How can a small protein grip a surface that mixes aromatic rings, histidines, amides and charged groups? Covering a ring is generally favourable, but a buried polar group needs a partner to replace the water it loses. That is the problem posed by this site on a DUF1572 domain-containing protein from the Bacteroidota/Chlorobiota group.

The target sequence is MIPIPWSSGTPEAYLVGLSISKLKDDYLPRYERCLSELSDKDVWWREHETNNAVGNIILHICGNMRQWVISGVCGAADIRNRPEEFSARKSRSTAELKDLLRSTITEVCAHLERADPADFKRVRSIQSYSVTGLEALYHAVEHCSYHLGQVVYVTKLRTGKDLRFYNL

The starting design, an 86-residue minibinder, is SLSKIDKSIEEIIDVLEFQFFTDPVLFDAEYRFQEIKESSLSDEEKKKQVKKLLKEVIEHVKENFGEEAKADLEKLEKALKELELS

Here is the predicted structure of the unmutated complex.
């Protein structure tokens, strides 16, 4: 069970705990539900050549999280393959994309759990920006959340299904 | 190692990803810059295409964003100025 961070710690601890909860327990299950509804063909579908397919979006959010959190906040080597995020076409099955996303979010959250939340106030250089670790973390979470909306929309468009994430 | 133009393109892409990923025109521009960077074009032709696209991006930012994007706009304008001088 992921604890709710609202009742304890510093603001940094709250943000880290909330970010882990959002990534692991909110966004990942919703991405996986969308991917479970999309065939290998649908995951690479694009309306126009200049649009990004769901497959490209999954590669992109994984690269973003690796660069901004694993490398940028937590200090690991930056191994992002940004060109692949945009150029890939039918390079991975839906199952492979699900595995990649799950392993990436699991790794991101493991790094965040090990990080000292107080160190998130330190200014870092990421993608030519001087930002605090908190700003970098916020960006990665916001970026992941934004693209989930795109993936949900495309999934509904391609399948016609009501995904029913909430009992409303 | 990256050529000077490829490094300039990466800096532009970084701004677009960090500050403008929710704008559909600028998100599409990120893709277009990536294509130029990965192309087999000469450095001189890359500079020409990058300058043209960057001018379009700068105009879009000026027309659609306010003071919240001032620092980011300055980064893009600096990148354009450096390309024009080189």
């Amino acid at each position: 069970m992921i604890p709710i961070p609202w009742s304890s710690g510093t603001p940094e601890a709250y943000l880290v705990g909330l970010s882990i909860s959002k990534l692991k327990d909110d966004y990942l299950p919703r991405y996986e539900r969308c991917l479970s509804e999309l065939s290998d063909k649908d995951v690479w579908w694009r309306e126009h050549e200049t649009n990004n397919a769901v497959g490209n979006i999954i590669l992109h959010i994984c690269g973003n999280m690796r660069q901004w959190v694993i490398s940028g906040v937590c200090g690991a080597a930056d191994i992002r393959n940004r060109p692949e995020e945009f150029s890939a076409r039918k390079s991975r099955s839906t199952a492979e994309l699900k595995d990649l996303l799950r392993s990436t979010i699991t790794e991101v959250c493991a790094h965040l759990e090990r990080a000292d939340p107080a160190d998130f106030k330190r200014v870092r250089s990421i993608q030519s920006y001087s930002v605090t670790g908190l700003e970098a973390l916020y960006h990665a979470v916001e970026h992941c959340s934004y693209h989930l909306g795109q993936v949900v929309y495309v999934t509904k468009l391609r399948t016609g299904k009501d995904l029913r994430f909430y009992n409303l | 190692s990256l050529s000077k133009i490829d490094k300039s393109i990466e800096e532009i892409i970084d701004v677009l990803e960090f500050q403008f990923f929710t704008d559909p025109v600028l998100f599409d521009a990120e893709y277009r810059f990536q294509e130029i960077k990965e192309s087999s074009l000469s450095d001189e032709e890359k500079k020409k295409q990058v300058k043209k696209l960057l001018k379009e991006v700068i105009e879009h930012v000026k027309e659609n964003f306010g003071e919240e994007a001032k620092a980011d706009l300055e980064k893009l304008e600096k990148a354009l100025k450096e390309l024009e001088l080189s």

All structures and binding effects here are computational predictions, not experimental measurements. Each candidate carries substitutions in the binder and is compared with the parent, the best design up to that point.

## Candidate 1

Do phenylalanine in place of Thr22 and threonine in place of Phe27 favour binding or disfavour it? They are predicted to disfavour it. In the parent, the binder's loop residue Thr22 rests on target Tyr146 and makes a backbone hydrogen bond to it, while Phe27, in helix 2, lies against target Asn52 and His147. The candidate cannot be placed reliably on the target, and either substitution could be responsible.

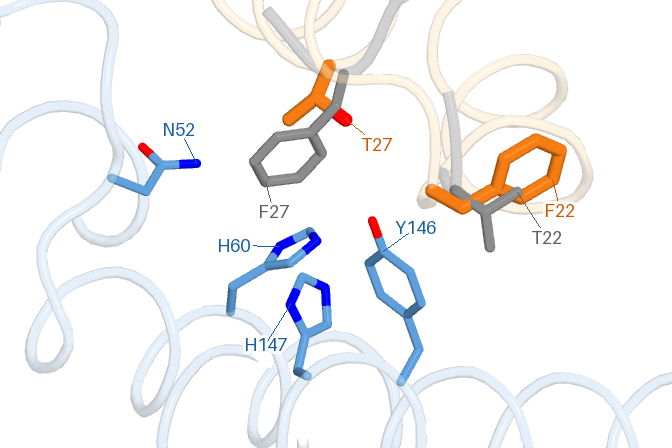
Substitutions to Phe22 and Thr27 near target Asn52, Tyr146 and His147, with old side chains gray, new ones orange and target residues blue. Here and below, any dashes link polar atoms that lie close in one sampled model; a bond that most other predictions lack is treated as absent in the text.

## Candidate 2

What is the expected effect of isoleucine in place of Phe21? It is expected to diminish binding. The parent's loop phenylalanine spreads across target His139, Glu142, His143 and Tyr146, whereas no dependable binding arrangement emerges with isoleucine. A branched side chain, though also hydrophobic, probably cannot cover this helical surface as a flat ring does.

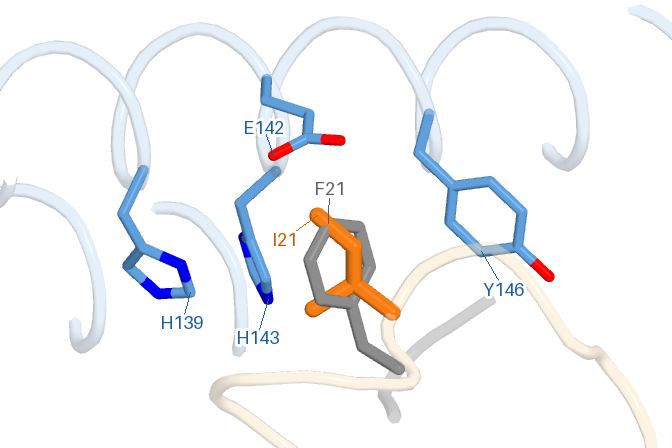
Isoleucine in place of Phe21, with target His139, Glu142, His143 and Tyr146.

## Candidate 3

Might tyrosine in place of Phe18 make binding poorer? No, predicted binding is similar. Either ring, projecting from the binder's helix 1, nestles against target Trp68, Tyr129 and His139. The added hydroxyl seems tolerated without contributing much, and the parent stays.

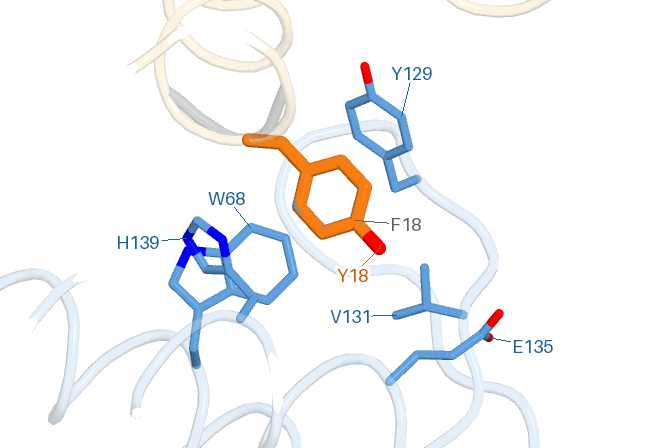
Tyrosine in place of Phe18, with target Trp68, Tyr129 and His139.

## Candidate 4

Does tyrosine in place of Phe18, together with arginine in place of Glu35, leave binding unchanged? No, predicted binding goes up, and this candidate becomes the parent. Tyrosine keeps the same neighbours and made little difference alone, which points to the arginine. Glu35, in helix 2, had no lasting contact with the target, and Arg35 only brushes target Glu49. The reversed charge may suit that acid, but so faint a contact explains little.

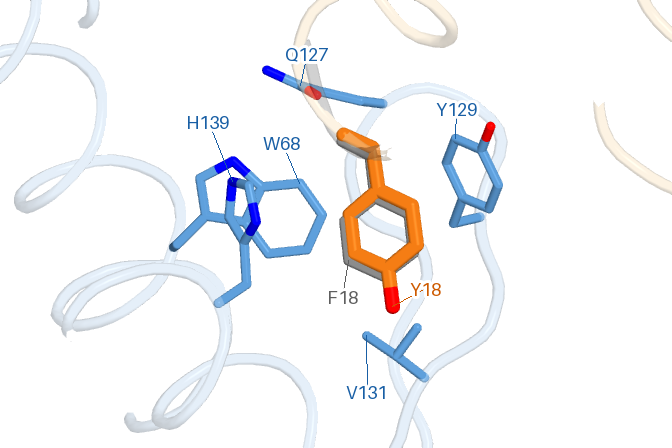
Tyrosine in place of Phe18, with target Trp68, Gln127, Tyr129 and His139.

## Candidate 5

Does lysine in place of Phe27 help or hinder binding? The prediction is that it hinders. Lysine hydrogen-bonds to target His60 but gives up the ring's packing against Asn52 and His147. Nearby, binder Tyr31 trades its hydrogen bond with target Arg89 for one with Asn52, and binder Glu30 leaves target Phe86. A flexible, charged chain appears a poor exchange for the ring.

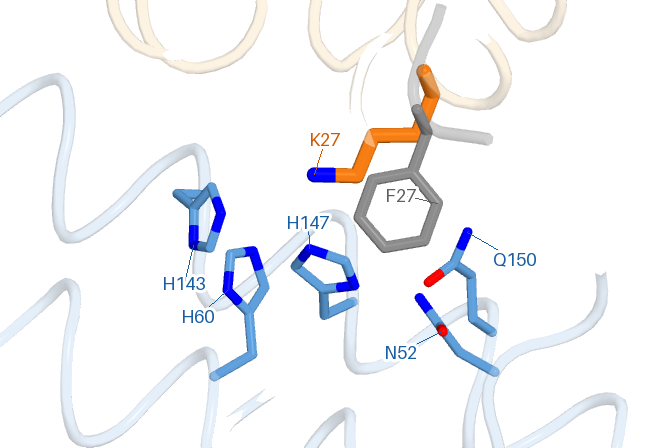
Lysine in place of Phe27, with target Asn52, His60 and His147.

## Candidate 6

What should we expect from glycine in place of Tyr31? Binding is expected to improve, and this candidate becomes the parent. The tyrosine, in helix 2, touched target Thr50 and Phe86 and hydrogen-bonded to Arg89 and the Glu49 backbone; glycine merely grazes Asn52 and Phe86.

Yet binder Phe27 gains a backbone hydrogen bond to target Asn52 and reaches Ile57, while binder Gln19 settles against target Tyr129. Removing the bulky ring may let the helix sit more snugly, so even a well-connected side chain can be in the way.

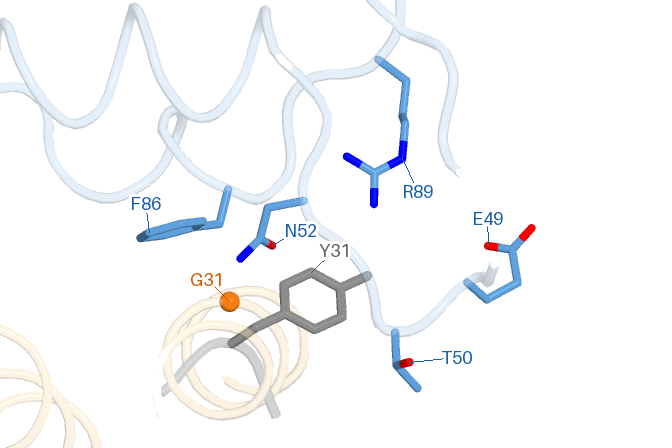
Glycine in place of Tyr31, with target Glu49, Thr50, Asn52, Phe86 and Arg89.

## Candidate 7

Might valine in place of Thr22 and leucine in place of Glu38 weaken binding? No, it is predicted to be much the same, so the parent stays. Valine still rests on target Tyr146, though the backbone hydrogen bond goes. Leucine, in helix 2, keeps target Pro83 but loses Ser87. Elsewhere, binder Asp14 gains a hydrogen bond to the target's Ser128 backbone. Neither original polar side chain seems essential, although gains and losses may cancel.

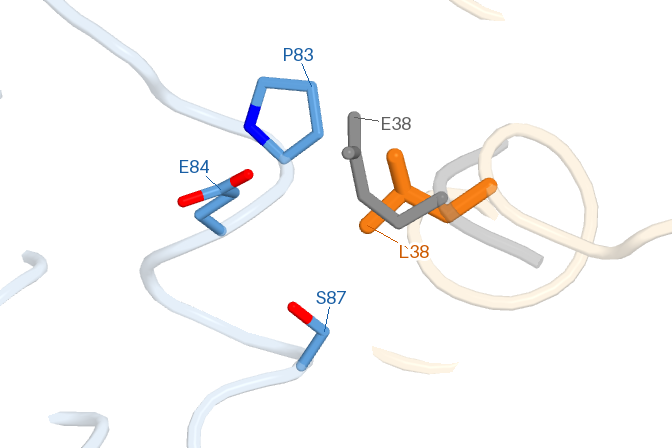
Leucine in place of Glu38, with target Pro83, Glu84 and Ser87.

## Candidate 8

Is binding unchanged with isoleucine in place of Phe27, phenylalanine in place of Glu30 and tyrosine in place of Asp72? No, predicted binding falls sharply, and no credible complex emerges. In the parent, Phe27 lies among target Asn52, Ile57, Phe86, His147 and Gln150, and Glu30 also touches Phe86. Asp72, in the binder's helix 4, hydrogen-bonds to target Tyr129. Losing the well-surrounded ring is a plausible cause, but the three effects cannot be separated.

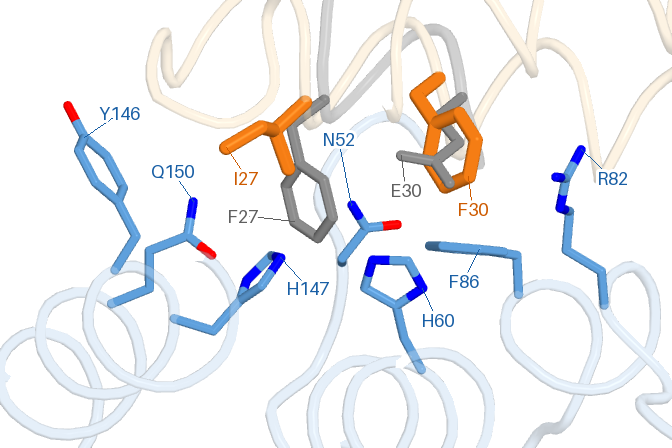
Substitutions to Ile27 and Phe30, with target Asn52, Phe86, His147 and Gln150.

## Candidate 9

Do methionine in place of Phe21, glutamate in place of Phe27 and glutamate in place of Asp28 favour binding? They are predicted to disfavour it strongly. Methionine keeps target Glu142 and His143 but loses His139. Glu27 touches target Tyr146 and hydrogen-bonds to Gln150, abandoning the ring's other partners. Glu28 only skims target Thr50 and Asn51, losing the shorter aspartate's hydrogen bond to Asn51. Contacts thin at all three positions, so the cost may be shared.

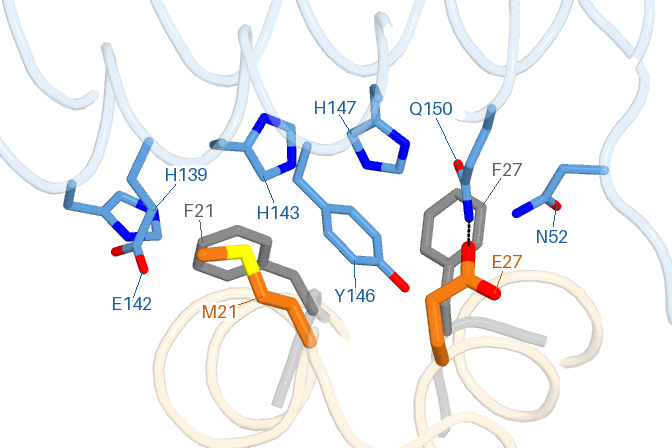
Substitutions to Met21 and Glu27, with target Asn52, His139, His143, Tyr146 and Gln150.

## Candidate 10

What is the expected effect of methionine in place of Tyr18 and lysine in place of Arg35? Binding is expected to diminish greatly. Methionine retains the tyrosine's three target neighbours, but the contacts of residue 35 change markedly.

In the current parent, Arg35 hydrogen-bonds to target Asn52 and the backbones of Glu49, Thr50 and Phe86, despite the like charges of target Arg46 and Arg89 nearby. Lysine hardly reaches Glu49. Arginine's broad guanidinium group probably offers a spread of hydrogen bonds that charge alone cannot replace, though losing the ring at 18 may also matter.

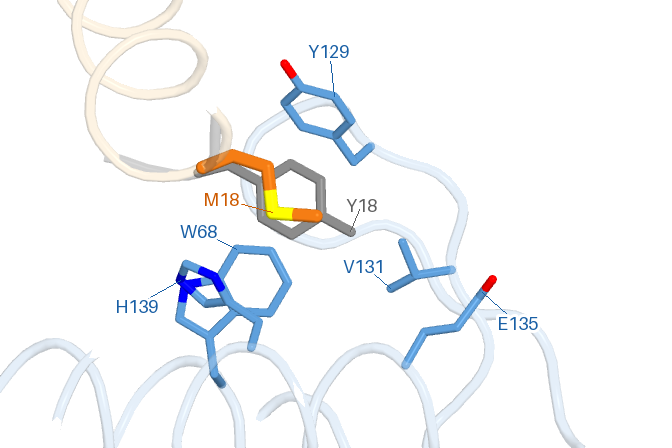
Methionine in place of Tyr18, with target Trp68, Tyr129 and His139.

## Candidate 11

Might asparagine in place of Glu17 and arginine in place of Glu38 bind more poorly? Yes, far poorer binding is expected, with no trustworthy placement on the target. The parent's Glu17, in helix 1, forms salt bridges with target Arg80 and Arg82, hydrogen-bonds to Asn64 and Gln127, and touches His60. Shorter, neutral asparagine is unlikely to sustain that network. Glu38 only leans on target Pro83 and Ser87, but its replacement could contribute.

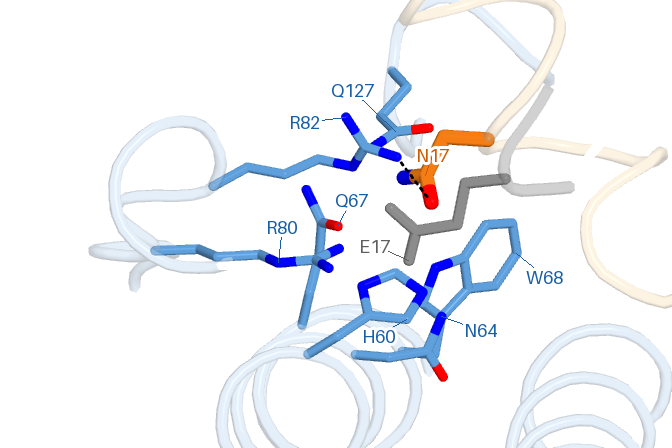
Asparagine in place of Glu17, with target His60, Asn64, Arg80, Arg82 and Gln127.

## Candidate 12

Does threonine in place of Glu17 leave binding unchanged? No, predicted binding drops steeply. Of the glutamate's network, threonine manages only a hydrogen bond to target Arg82. Binder Asp14 picks up hydrogen bonds to target Gln127, evidently without making up the loss. This lone substitution suggests that position 17 needs glutamate's reach, its negative charge, or both.

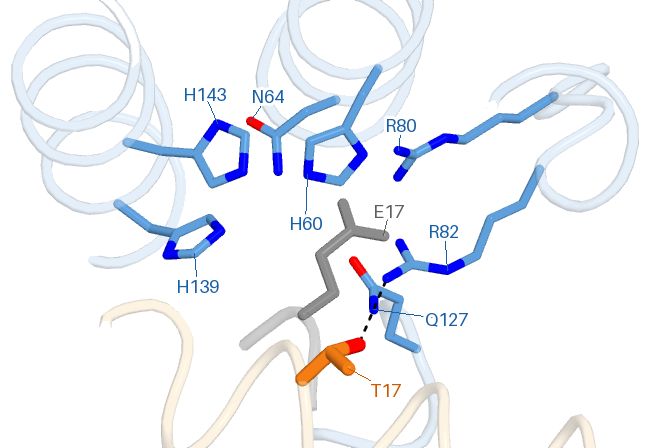
Threonine in place of Glu17, with target His60, Asn64, Arg80, Arg82 and Gln127.

## Candidate 13

Do alanine in place of Tyr18 and leucine in place of Phe21 help or hinder binding? They are predicted to hinder it greatly. Alanine touches target Gln127 and Tyr129 but loses Trp68 and His139, and leucine falls short of target Tyr146. Binder Glu17, though unaltered, loses target His60, Asn64 and Arg80. The two rings may therefore help position the glutamate as well as cover the surface.

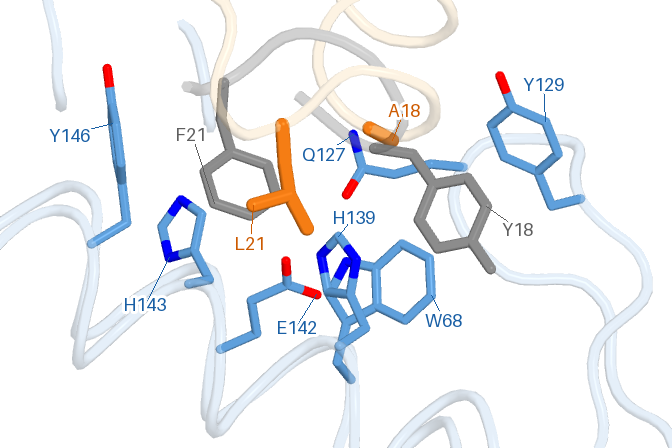
Substitutions to Ala18 and Leu21, with target Trp68, Tyr129, His139 and Tyr146.

## Candidate 14

What should we expect from alanine in place of Glu17 and leucine in place of Lys75? Much weaker binding is expected, and the complex cannot be modelled with confidence. Alanine has no group to pair with the target's arginines. Lys75, in helix 4, lay against target Tyr129. Its replacement may matter, but losing Glu17 was already costly alone.

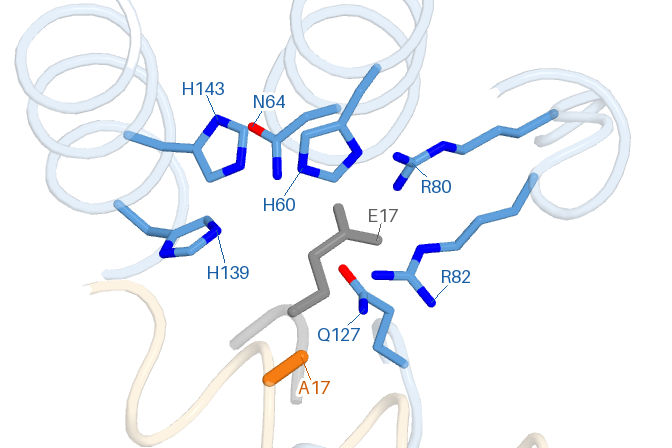
Alanine in place of Glu17, with target Asn64, Arg80, Arg82 and Gln127.

## Candidate 15

Might arginine in place of Glu17, tryptophan in place of Phe27 and asparagine in place of Asp72 weaken binding? Yes, a large loss is expected, with no convincing bound arrangement. Arg17 would bring positive charge to target Arg80 and Arg82, where the parent has salt bridges. Tryptophan might crowd the space beside target Phe86, and asparagine might alter the hydrogen bond to target Tyr129, but none is tested alone.

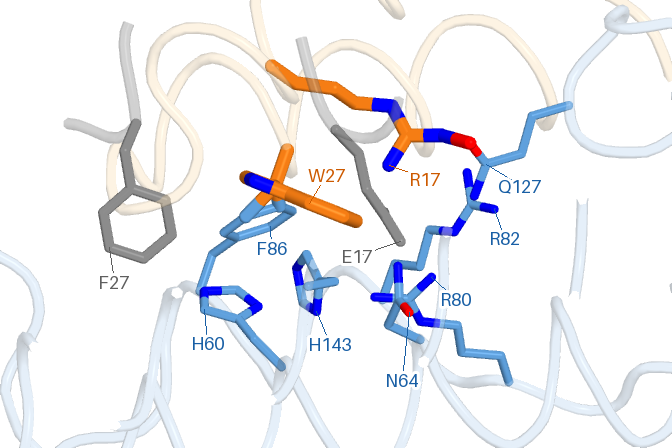
Substitutions to Arg17 and Trp27, with target His60, Arg80, Arg82 and Phe86.

## Candidate 16

Is binding unchanged with arginine in place of Asp14 and alanine in place of Val15, both in helix 1? No, predicted binding goes down. Arg14 lies against target Arg82, where aspartate made a salt bridge. Ala15 makes a backbone hydrogen bond to target Tyr129, which valine scarcely touched. Binder Glu30 gains a salt bridge to Arg82, but binder Glu17 loses target His60, Asn64 and Arg80. The added positive charge may be unsettling that network.

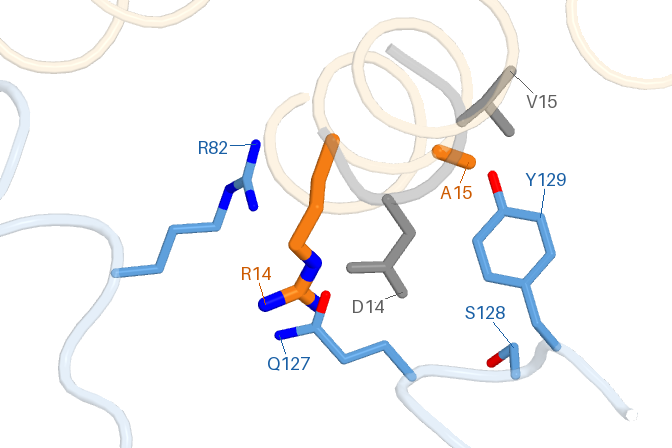
Substitutions to Arg14 and Ala15, with target Arg82, Gln127 and Tyr129.

## Candidate 17

Does leucine in place of Phe27 favour binding or disfavour it? It is predicted to disfavour it strongly. Leucine keeps only target His147, losing Asn52, Ile57, Phe86 and Gln150, and binder Asp28 slips off target Thr50. Hydrophobicity alone seems insufficient: the size and flat shape of phenylalanine probably let it span these residues.

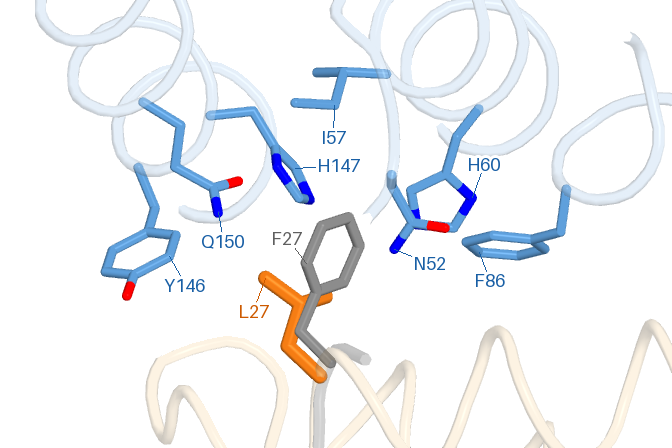
Leucine in place of Phe27, with target Asn52, Ile57, Phe86, His147 and Gln150.

## Candidate 18

What is the expected effect of glycine in place of Ile13, asparagine in place of Asp14 and arginine in place of Lys75? They are expected to enhance binding, and all three are carried forward. Glycine nearly gives up isoleucine's contact with target Arg82, and asparagine turns the salt bridge with Arg82 into a hydrogen bond. Arg75 keeps target Tyr129 while adding Ser128 and a hydrogen bond to the Gln127 backbone.

Binder Glu30 also gains a salt bridge to Arg82, and binder Glu17 packs against target Asn64. The benefit cannot be assigned to any one substitution.

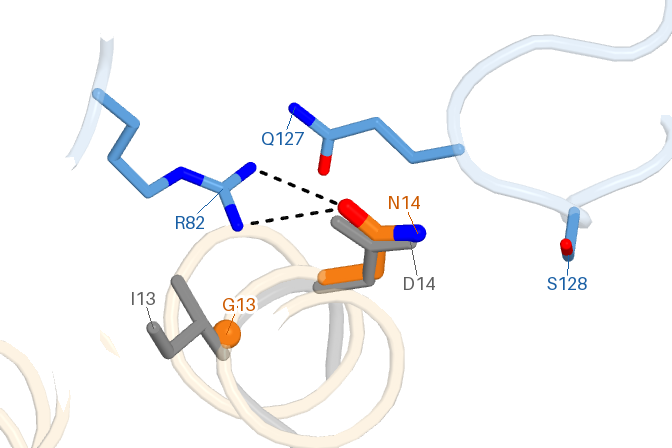
Substitutions to Gly13 and Asn14, with target Arg82, Gln127 and Ser128.

## What the target asks of a binder

Candidate 18 is the best design overall, with a confidently modelled interface and far better predicted binding than the start. It carries Gly13, Asn14, Tyr18, Gly31, Arg35 and Arg75.

Its sequence is SLSKIDKSIEEIGNVLEYQFFTDPVLFDAEGRFQRIKESSLSDEEKKKQVKKLLKEVIEHVKENFGEEAKADLERLEKALKELELS

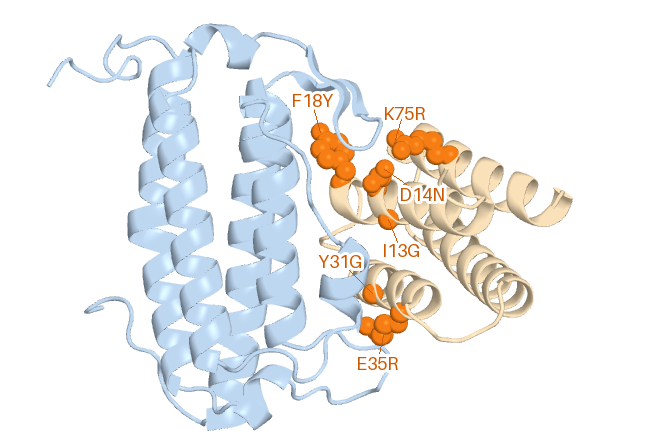
The final complex, with the target pale blue, the binder pale orange and side chains that differ from the start as orange spheres.

The predictions favour three anchors on the binder: Glu17 reaching target Arg80 and Arg82, Phe21 lying across the target helix from His139 to Tyr146, and Phe27 fitting among target Asn52, Ile57, Phe86 and His147. Either phenylalanine or tyrosine serves at binder position 18, beside target Trp68 and Tyr129.

Around these, they favour glycine over tyrosine at binder position 31, and arginine at 35 to hydrogen-bond with target Asn52 and nearby backbone. Gly13, Asn14 and Arg75 are supported only as a set, while binder positions 22 and 38 tolerate valine and leucine together.

They argue against shortening or neutralising Glu17, against aliphatic or charged replacements for Phe21 and Phe27, and, less directly, against positive charge facing target Arg82.